# Substitutions in an antibody Fv against MoaE

The target is the molybdenum cofactor biosynthesis protein MoaE from Bdellovibrio.

Target sequence: MGFIHCEITHEVLSPAKSWDLLQNNTQGAIIWFLGNVRDHNEGQKVTAITYEGISVLGENTLKKICEECHDKWGPDLDFVVVHRVGTLLVGETSIIIGVASPHRVAAYESSRYIIEQIKLRLPIWKKEHYASGKEAWLRGNSLNG

Starting Fv, numbered sequentially along each chain: VH: EVQLVQSGAEVKKPGASVKVSCKASGYTFTDYGMYWVRQAPGQGLEWIGEILPQSGETNFNEKFKSRATLTVDTSTSTAYLELSSLRSEDTAVYYCARIPFFDYWGQGTLVTVSS VL: DIQMTQSPSSLSASVGDRVTITCKASQNVDLFLAWFQQKPGKAPKGLIRSADTLESGVPSRFSGSGSGTDFTLTISSLQPEDFATYYCQQLNNLPLTFGQGTKVEIK

Predicted starting complex, target first:
Amino acid sequence: MGFIHCEITHEVLSPAKSWDLLQNNTQGAIIWFLGNVRDHNEGQKVTAITYEGISVLGENTLKKICEECHDKWGPDLDFVVVHRVGTLLVGETSIIIGVASPHRVAAYESSRYIIEQIKLRLPIWKKEHYASGKEAWLRGNSLNG
Amino acid sequence: EVQLVQSGAEVKKPGASVKVSCKASGYTFTDYGMYWVRQAPGQGLEWIGEILPQSGETNFNEKFKSRATLTVDTSTSTAYLELSSLRSEDTAVYYCARIPFFDYWGQGTLVTVSS
Amino acid sequence: DIQMTQSPSSLSASVGDRVTITCKASQNVDLFLAWFQQKPGKAPKGLIRSADTLESGVPSRFSGSGSGTDFTLTISSLQPEDFATYYCQQLNNLPLTFGQGTKVEIK
């Protein structure tokens, strides 16, 4: 069975650390997705985003999504999925998704599935901080918008 | 104004079941999760479980998993806790709370289990 | 299960005193630690989330600190309305577990 690492953390995300976790000589393809905080939303300048959530709820949801990929595309898929919580400045990485597979097709299909399911299911809330001072809590992880 | 209003006190015999309701108002019910906690008289807090109304996903304290059921009715914005096979140790005040911020709590529902 | 141990179990203090309550987790819980206040006959009230972030409407005399396994709730100048029981809860692992509580009494 493939490796699954799912994490909700306050720590700054490291693509290099996630890369090291996903190293496996039996895998032929690796797909990476990195989500970063942008400097605008709907025409307004964003200065930061605060993400909040209950880590074990989020981690369980991420694990279930990865296990669904094993059921759909085979047991030899390796996954790293990490979402940061807390206040992130523009340019900081909010989510890393890595998929390693023996075959490209399964890697791409799993990566897409994980992204789409996170949008629907991951219970993280965000507060966008605008240059205007406007704020509101909304349900949404880094992939919602 | 956000409110969580719970059903009234219950008196039950051992072996029976109880179903406590928690009606939410003042916010979009499916945007938040719902927590269930209990407190026996003179005791601390004990987590029972949680439910995410949008997906129906639940997480339980293993202690309660075989006897507890968490459900929601999104048409009425109401969460339910059902606890079966009641024992005297289940006598407690049961609370619902909105997550992830724990910013709103129900008033509590006393469940008394006595022979 | 992650065990949460609060110290002390109870304390008596005077108005104006600095009060410190500690919470120790049996395993690393990162910053996923909340503090709650409960007055007699009332539901708990969230005070602090993520170890150090005050909930809306919570007075600035309350503060939280710590990470990993060792956490502290501090009331910088105790007020009469702070008579209550305080609980920590870890939110990192299932089951979510509370400390046993700390009862704060005003002399």

All structures and outcomes described here are computational predictions, not measurements.

## Round 1: heavy-chain D31N/N59K and light-chain N92D

Heavy-chain D31 makes a backbone hydrogen bond with target W125, while heavy-chain N59 rests against target L57 and hydrogen-bonds to N60. Light-chain N92 only grazes target S55 and V56.

All told, the variant is predicted to bind more weakly, and the starting sequence remains the parent. The model cannot place the variant reliably. Lysine may be too long to preserve the hydrogen bond of N59, but any of the three substitutions could be responsible.

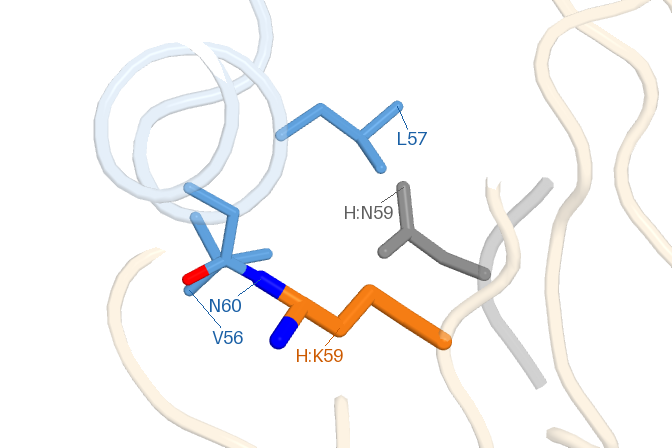
Heavy-chain N59K beside target V56, L57 and N60, with the old side chain gray, the new one orange and target residues blue. In every panel, a dashed line is a polar contact in that particular model; some don't hold up in repeat predictions, and the text doesn't count them.

## Round 2: heavy-chain Y32R/P100V and light-chain L91A

Heavy-chain Y32 and P100 both lie against target W125. Light-chain L91 contacts target I54 and makes a backbone hydrogen bond with S55.

With these substitutions, modelled binding drops sharply, so the parent sequence is kept. No dependable pose emerges. Losing an aromatic ring, a rigid proline and most of a leucine together plausibly undermines the nonpolar fit around target W125 and I54.

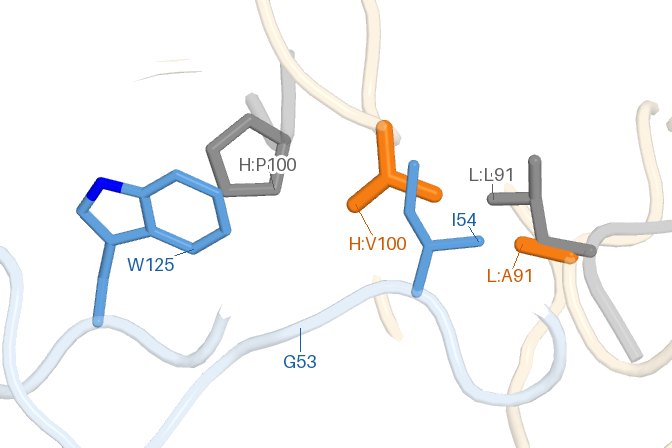
Light-chain L91A and heavy-chain P100V, overlaid on the parent's pose, with target G53, I54 and W125.

## Round 3: heavy-chain Y32W

This round changes only heavy-chain Y32, the CDR-H1 tyrosine that leans on target W125.

Carrying Y32W, the binder is expected to attach more firmly, and this variant becomes the parent sequence. The tryptophan meets the same target residue. Its larger ring system probably covers more of W125, burying additional nonpolar surface.

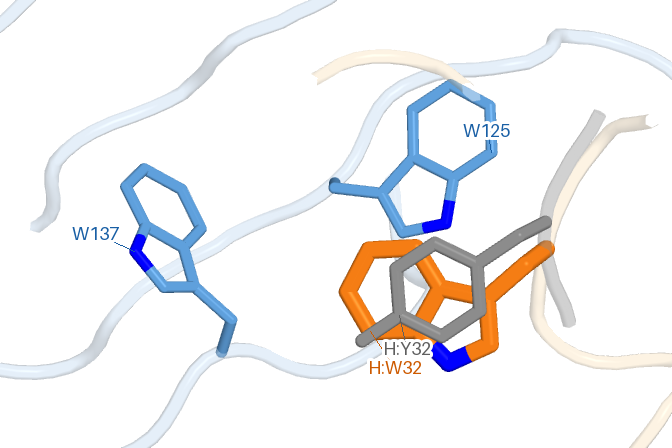
Heavy-chain Y32W with target W125 and W137.

## Round 4: light-chain N92R

Light-chain N92, in CDR-L3, makes only glancing contact with target V56.

In the N92R variant, predicted recognition is about equal to that of the parent sequence, which is retained. The arginine does form a salt bridge with target E59. Such a pair can yield little if the cost of stripping water from the charges and ordering a long side chain offsets their attraction.

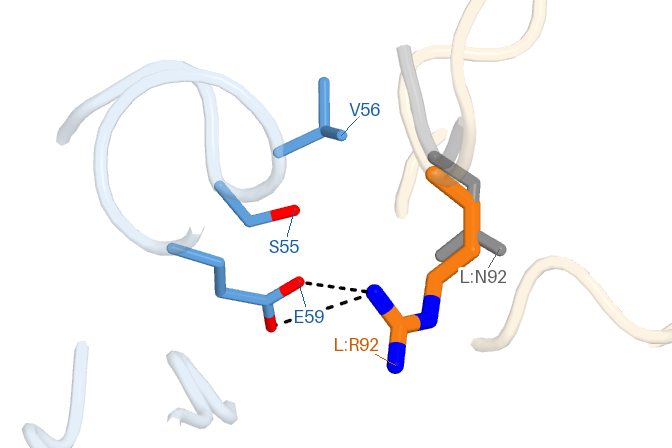
Light-chain N92R with target S55, V56 and E59.

## Round 5: light-chain N93M

The neighboring light-chain N93 also just brushes target V56.

Overall, the N93M variant is predicted to bind no differently and is not adopted. Methionine scarcely reaches V56 either, so its greater hydrophobicity probably has little surface to act on. A hydrogen bond between light-chain S50 and target E52 appears without evident benefit.

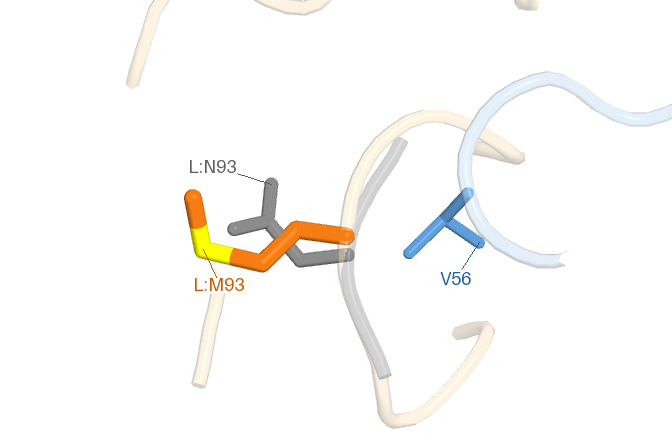
Light-chain N93M with target V56.

## Round 6: heavy-chain T58A

Heavy-chain T58, in CDR-H2, hydrogen-bonds to target K64 through its backbone.

With T58A, computed binding holds steady, and the parent sequence stays. Alanine makes the same bond, which suggests that the threonine side chain contributes little.

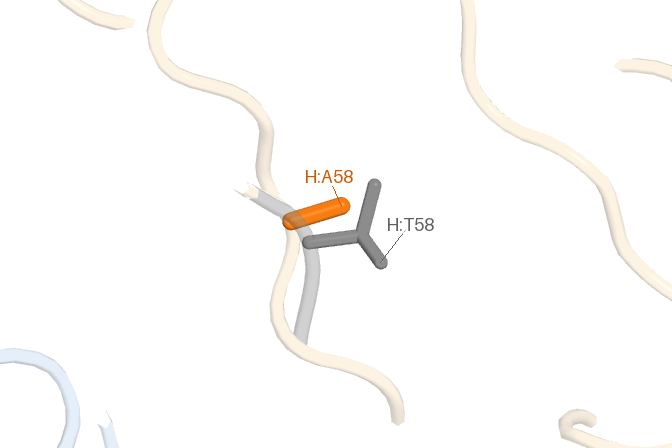
Heavy-chain T58A, with no target residue near enough to be drawn.

## Round 7: heavy-chain L52D/S55T and light-chain F32W

In CDR-H2, heavy-chain L52 touches target P123 and heavy-chain S55 touches target R121. In CDR-L1, light-chain F32 sits against target H10 and S55.

Carrying all three substitutions, the binder is predicted to attach far more firmly, and it becomes the parent sequence. Heavy-chain D52 forms a salt bridge with target R139, while T55 stays against target R121. Light-chain W32 spreads across target I8, H10, G53, I54, S55 and V85, and hydrogen-bonds to S55. Elsewhere, heavy-chain Q54 settles against target R139, and light-chain L91 gains a main-chain hydrogen bond with target V56.

The broad indole seems suited to this partly nonpolar patch, and the aspartate to the nearby positive charge, but their contributions cannot be separated.

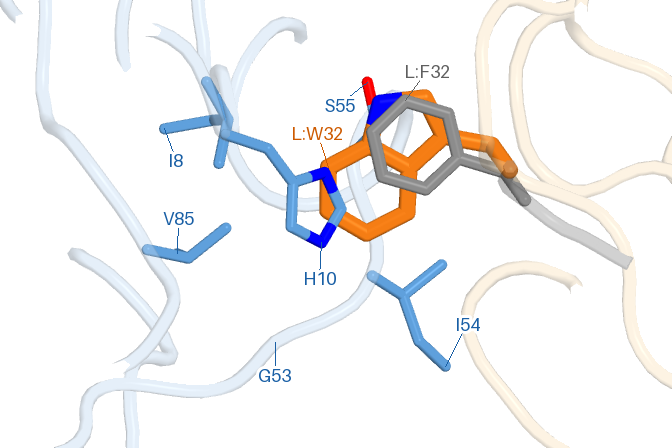
Light-chain F32W with target I8, H10, G53, I54, S55 and V85.

## Round 8: heavy-chain F101V and light-chain W32Y/N93F

Heavy-chain F101, in CDR-H3, contacts target E52 and W137. Light-chain W32 covers the patch from target I8 to V85, and light-chain N93 skims target V56.

In this variant, predicted recognition is much poorer than in the parent sequence, which is kept. Heavy-chain V101 retains only target W137. Light-chain Y32 hydrogen-bonds to the backbone of target I8 and still touches H10, S55 and V85, but loses G53 and I54. Light-chain F93 remains peripheral.

Heavy-chain P100 and F102 also lose target I54, and light-chain R49 comes close to the like charge of target K127. Shrinking two aromatic side chains probably loosens the packing more than several new hydrogen bonds can repay.

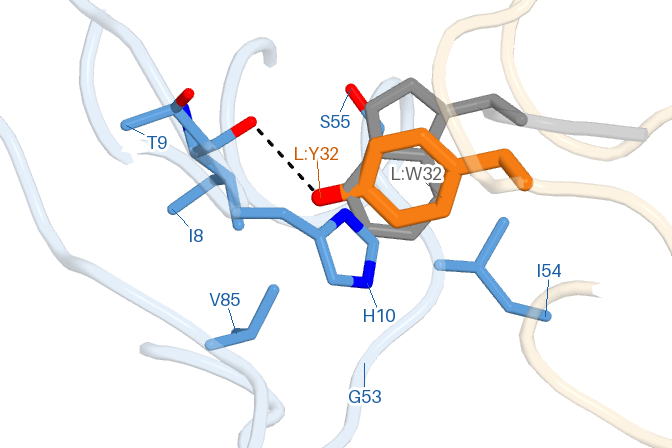
Light-chain W32Y with target residues including I8, H10, I54, S55 and V85.

## Round 9: heavy-chain E50R

Heavy-chain E50, at the start of CDR-H2, lies against L57 on a target helix.

All told, the E50R variant is predicted to bind far more weakly and is set aside. Its pose is too uncertain for contacts to be read. Arginine may be too bulky here, and its positive charge may sit poorly near target K64.

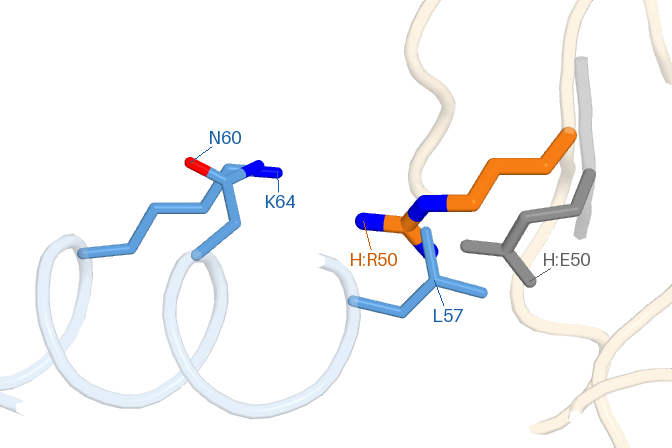
Heavy-chain E50R, overlaid on the parent's pose, with target L57, N60 and K64.

## Round 10: heavy-chain T55F

Heavy-chain T55 rests on target R121.

With T55F, modelled binding falls, so threonine stays. The phenylalanine keeps R121 and also reaches target L120, so the contacts alone do not explain the loss. A large ring may disturb the loop that positions heavy-chain D52.

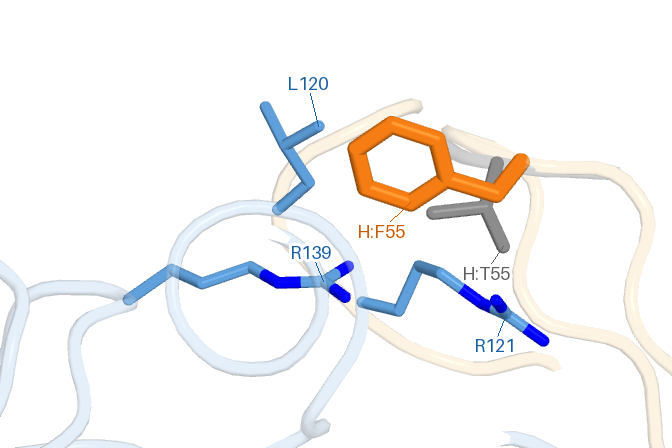
Heavy-chain T55F with target L120, R121 and R139.

## Round 11: heavy-chain W32D and light-chain W32F/L91I

Heavy-chain W32 now touches both target W125 and W137. Light-chain W32 spans its broad patch around target H10 and S55, and light-chain L91 contacts target I54 and bonds to the backbone of V56.

Carrying these substitutions, the binder is expected to attach much less firmly, and the parent sequence stands. Heavy-chain D32 hydrogen-bonds to target W125 but gives up the packing on both tryptophans. Light-chain F32 reaches only target H10 and S55, whereas I91 keeps the leucine's contacts and adds a backbone hydrogen bond with target S55. Removal of the two indoles is the likeliest cause, though neither is tested alone here.

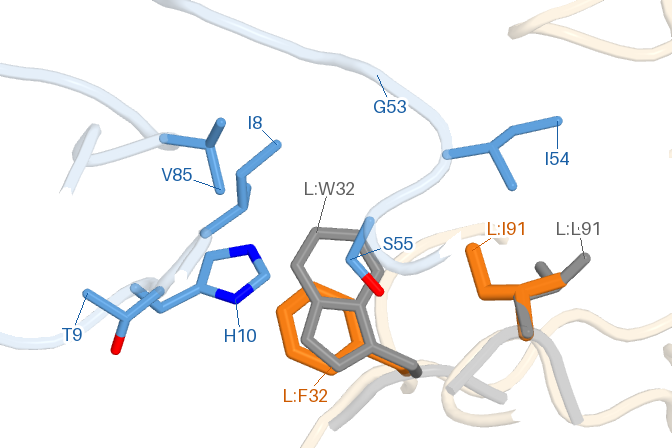
Light-chain W32F/L91I with target residues including I8, H10, I54, S55 and V85.

## Round 12: heavy-chain E50N

Heavy-chain E50, still against target L57, is this time replaced by asparagine.

In the E50N variant, predicted recognition is improved, and it becomes the parent sequence. N50 keeps the L57 contact. Nearby, heavy-chain E57 gains packing and a hydrogen bond with target T61 and a salt bridge with K64, while light-chain W32 loses target G53. A short, neutral side chain is probably easier to bury beside a leucine than either glutamate or arginine.

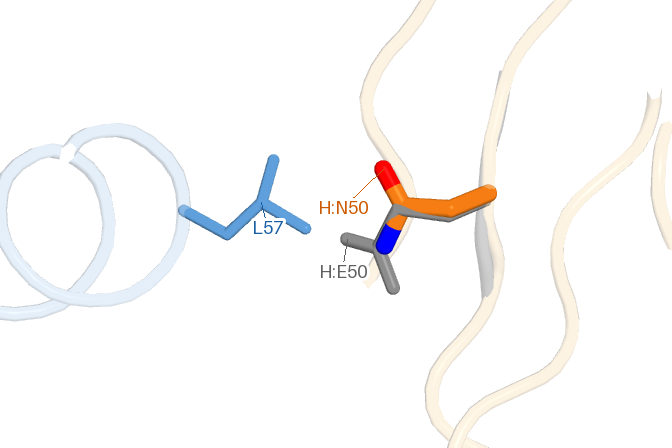
Heavy-chain E50N with target L57.

## Round 13: heavy-chain W32F

Heavy-chain W32 lies against target W125 and W137.

On balance, the W32F variant is predicted to bind more weakly, so tryptophan is retained. Phenylalanine touches only W125, and heavy-chain E57 loses its packing on target T61 and its salt bridge with K64. Together with round 3, this suggests that ring size matters here, beyond aromatic character alone.

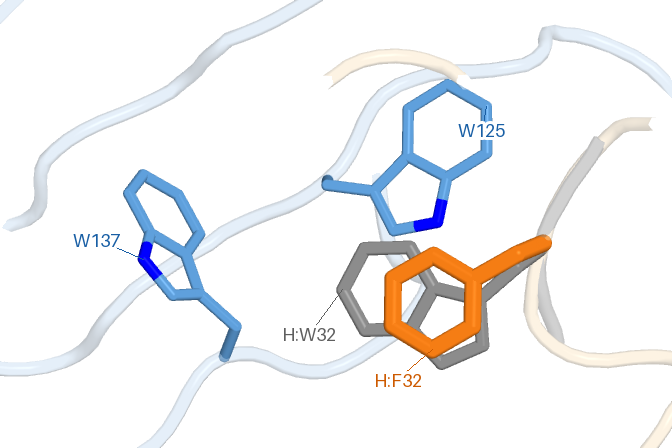
Heavy-chain W32F with target W125 and W137.

## Round 14: heavy-chain D31E

Heavy-chain D31 bonds to target W125 through its backbone and also touches target R139.

With D31E, computed binding is essentially unchanged, and the parent sequence is kept. The backbone bond survives. The R139 contact is lost, but heavy-chain Q54 gains a hydrogen bond to that arginine, perhaps compensating. Heavy-chain E57 again loses its T61 packing and K64 salt bridge on the target, so these may matter little.

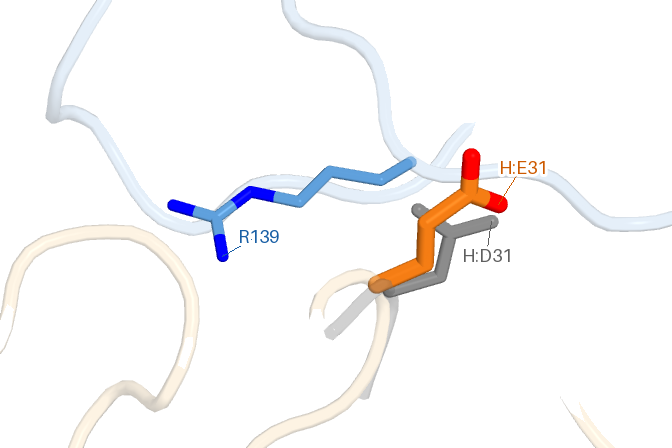
Heavy-chain D31E with target R139.

## Round 15: light-chain L91D

Light-chain L91 touches target I54 and shares a main-chain hydrogen bond with target V56.

Carrying L91D, the binder is predicted to attach about as firmly, and leucine stays. Aspartate preserves both contacts and adds a backbone hydrogen bond with target S55. However, light-chain W32 loses target I54, and heavy-chain E57 loses target T61. The tolerance of a charge suggests that position 91 works largely through its backbone.

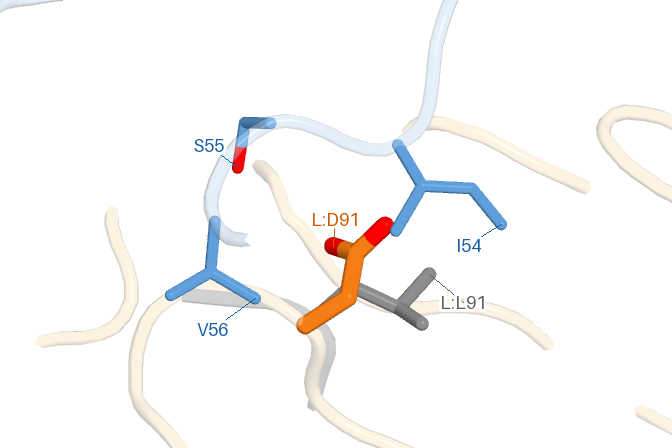
Light-chain L91D with target I54, S55 and V56.

## Round 16: heavy-chain P100I

Heavy-chain P100, in the short CDR-H3, nestles against target G53, I54 and W125.

In the P100I variant, predicted recognition is far poorer than in the parent sequence, which is retained. As with the variant carrying valine here in round 2, no trustworthy pose is found. Isoleucine is amply hydrophobic, so proline's compact shape or its restraint on the loop is probably what counts.

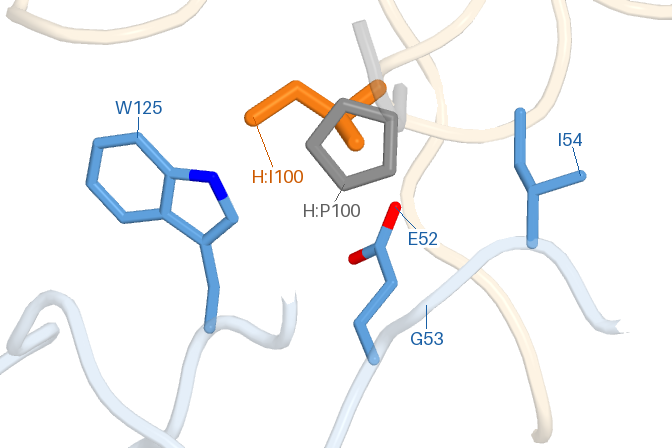
Heavy-chain P100I with target E52, G53, I54 and W125.

## Round 17: light-chain L31M

Light-chain L31, in CDR-L1, leans on target H10.

All told, the L31M variant is predicted to bind no differently and is not carried forward. Methionine only grazes H10, and heavy-chain N59 loses its hydrogen bond to target N60. Neither contact appears decisive.

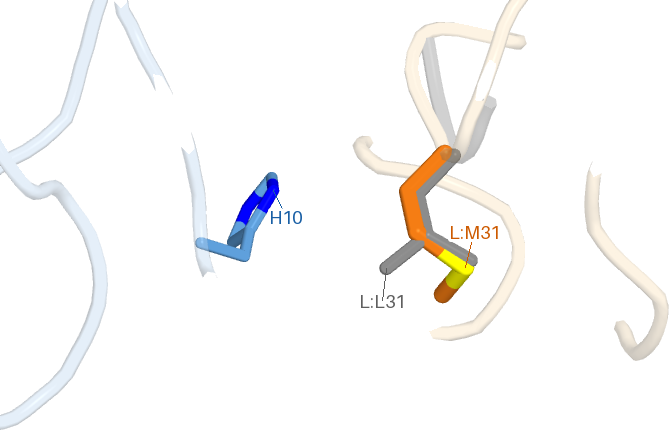
Light-chain L31M with target H10.

## The resulting design

The best design is the parent sequence from round 12, carrying heavy-chain Y32W/E50N/L52D/S55T and light-chain F32W. Its modelled interface is confident, and it is predicted to bind far more strongly than the starting Fv.

Final sequence: VH: EVQLVQSGAEVKKPGASVKVSCKASGYTFTDWGMYWVRQAPGQGLEWIGNIDPQTGETNFNEKFKSRATLTVDTSTSTAYLELSSLRSEDTAVYYCARIPFFDYWGQGTLVTVSS VL: DIQMTQSPSSLSASVGDRVTITCKASQNVDLWLAWFQQKPGKAPKGLIRSADTLESGVPSRFSGSGSGTDFTLTISSLQPEDFATYYCQQLNNLPLTFGQGTKVEIK

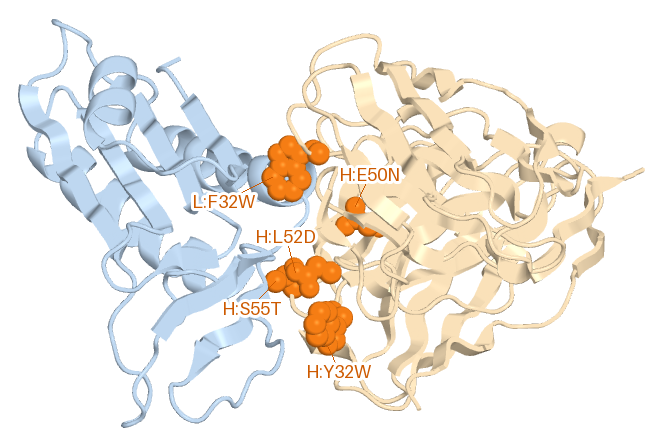
The whole final complex, with the target pale blue, the binder pale orange and side chains that differ from the start as orange spheres.

## What the predictions favor against MoaE

The predictions favor close packing around target I54 and W125. The clearest preferences are tryptophan at heavy-chain 32, against target W125 and W137, and proline at heavy-chain 100. Heavy-chain I99, F101 and F102 complete this nonpolar cluster, though none is tested alone. Tryptophan at light-chain 32 covers the patch around target I8, H10, S55 and V85, with support that comes only from combined substitutions.

In CDR-H2, the models prefer a small, neutral residue at heavy-chain 50, beside target L57, and threonine over phenylalanine at heavy-chain 55. Aspartate at heavy-chain 52 pairs with target R139 and belongs to the combination with the largest predicted gain.

The changes to avoid are smaller side chains in place of either tryptophan, branched replacements for heavy-chain P100, arginine at heavy-chain 50 and bulk at heavy-chain 55. Single substitutions at heavy-chain 31 and 58 and light-chain 31, 91, 92 and 93 leave predicted binding about the same, even when they add a salt bridge or hydrogen bond.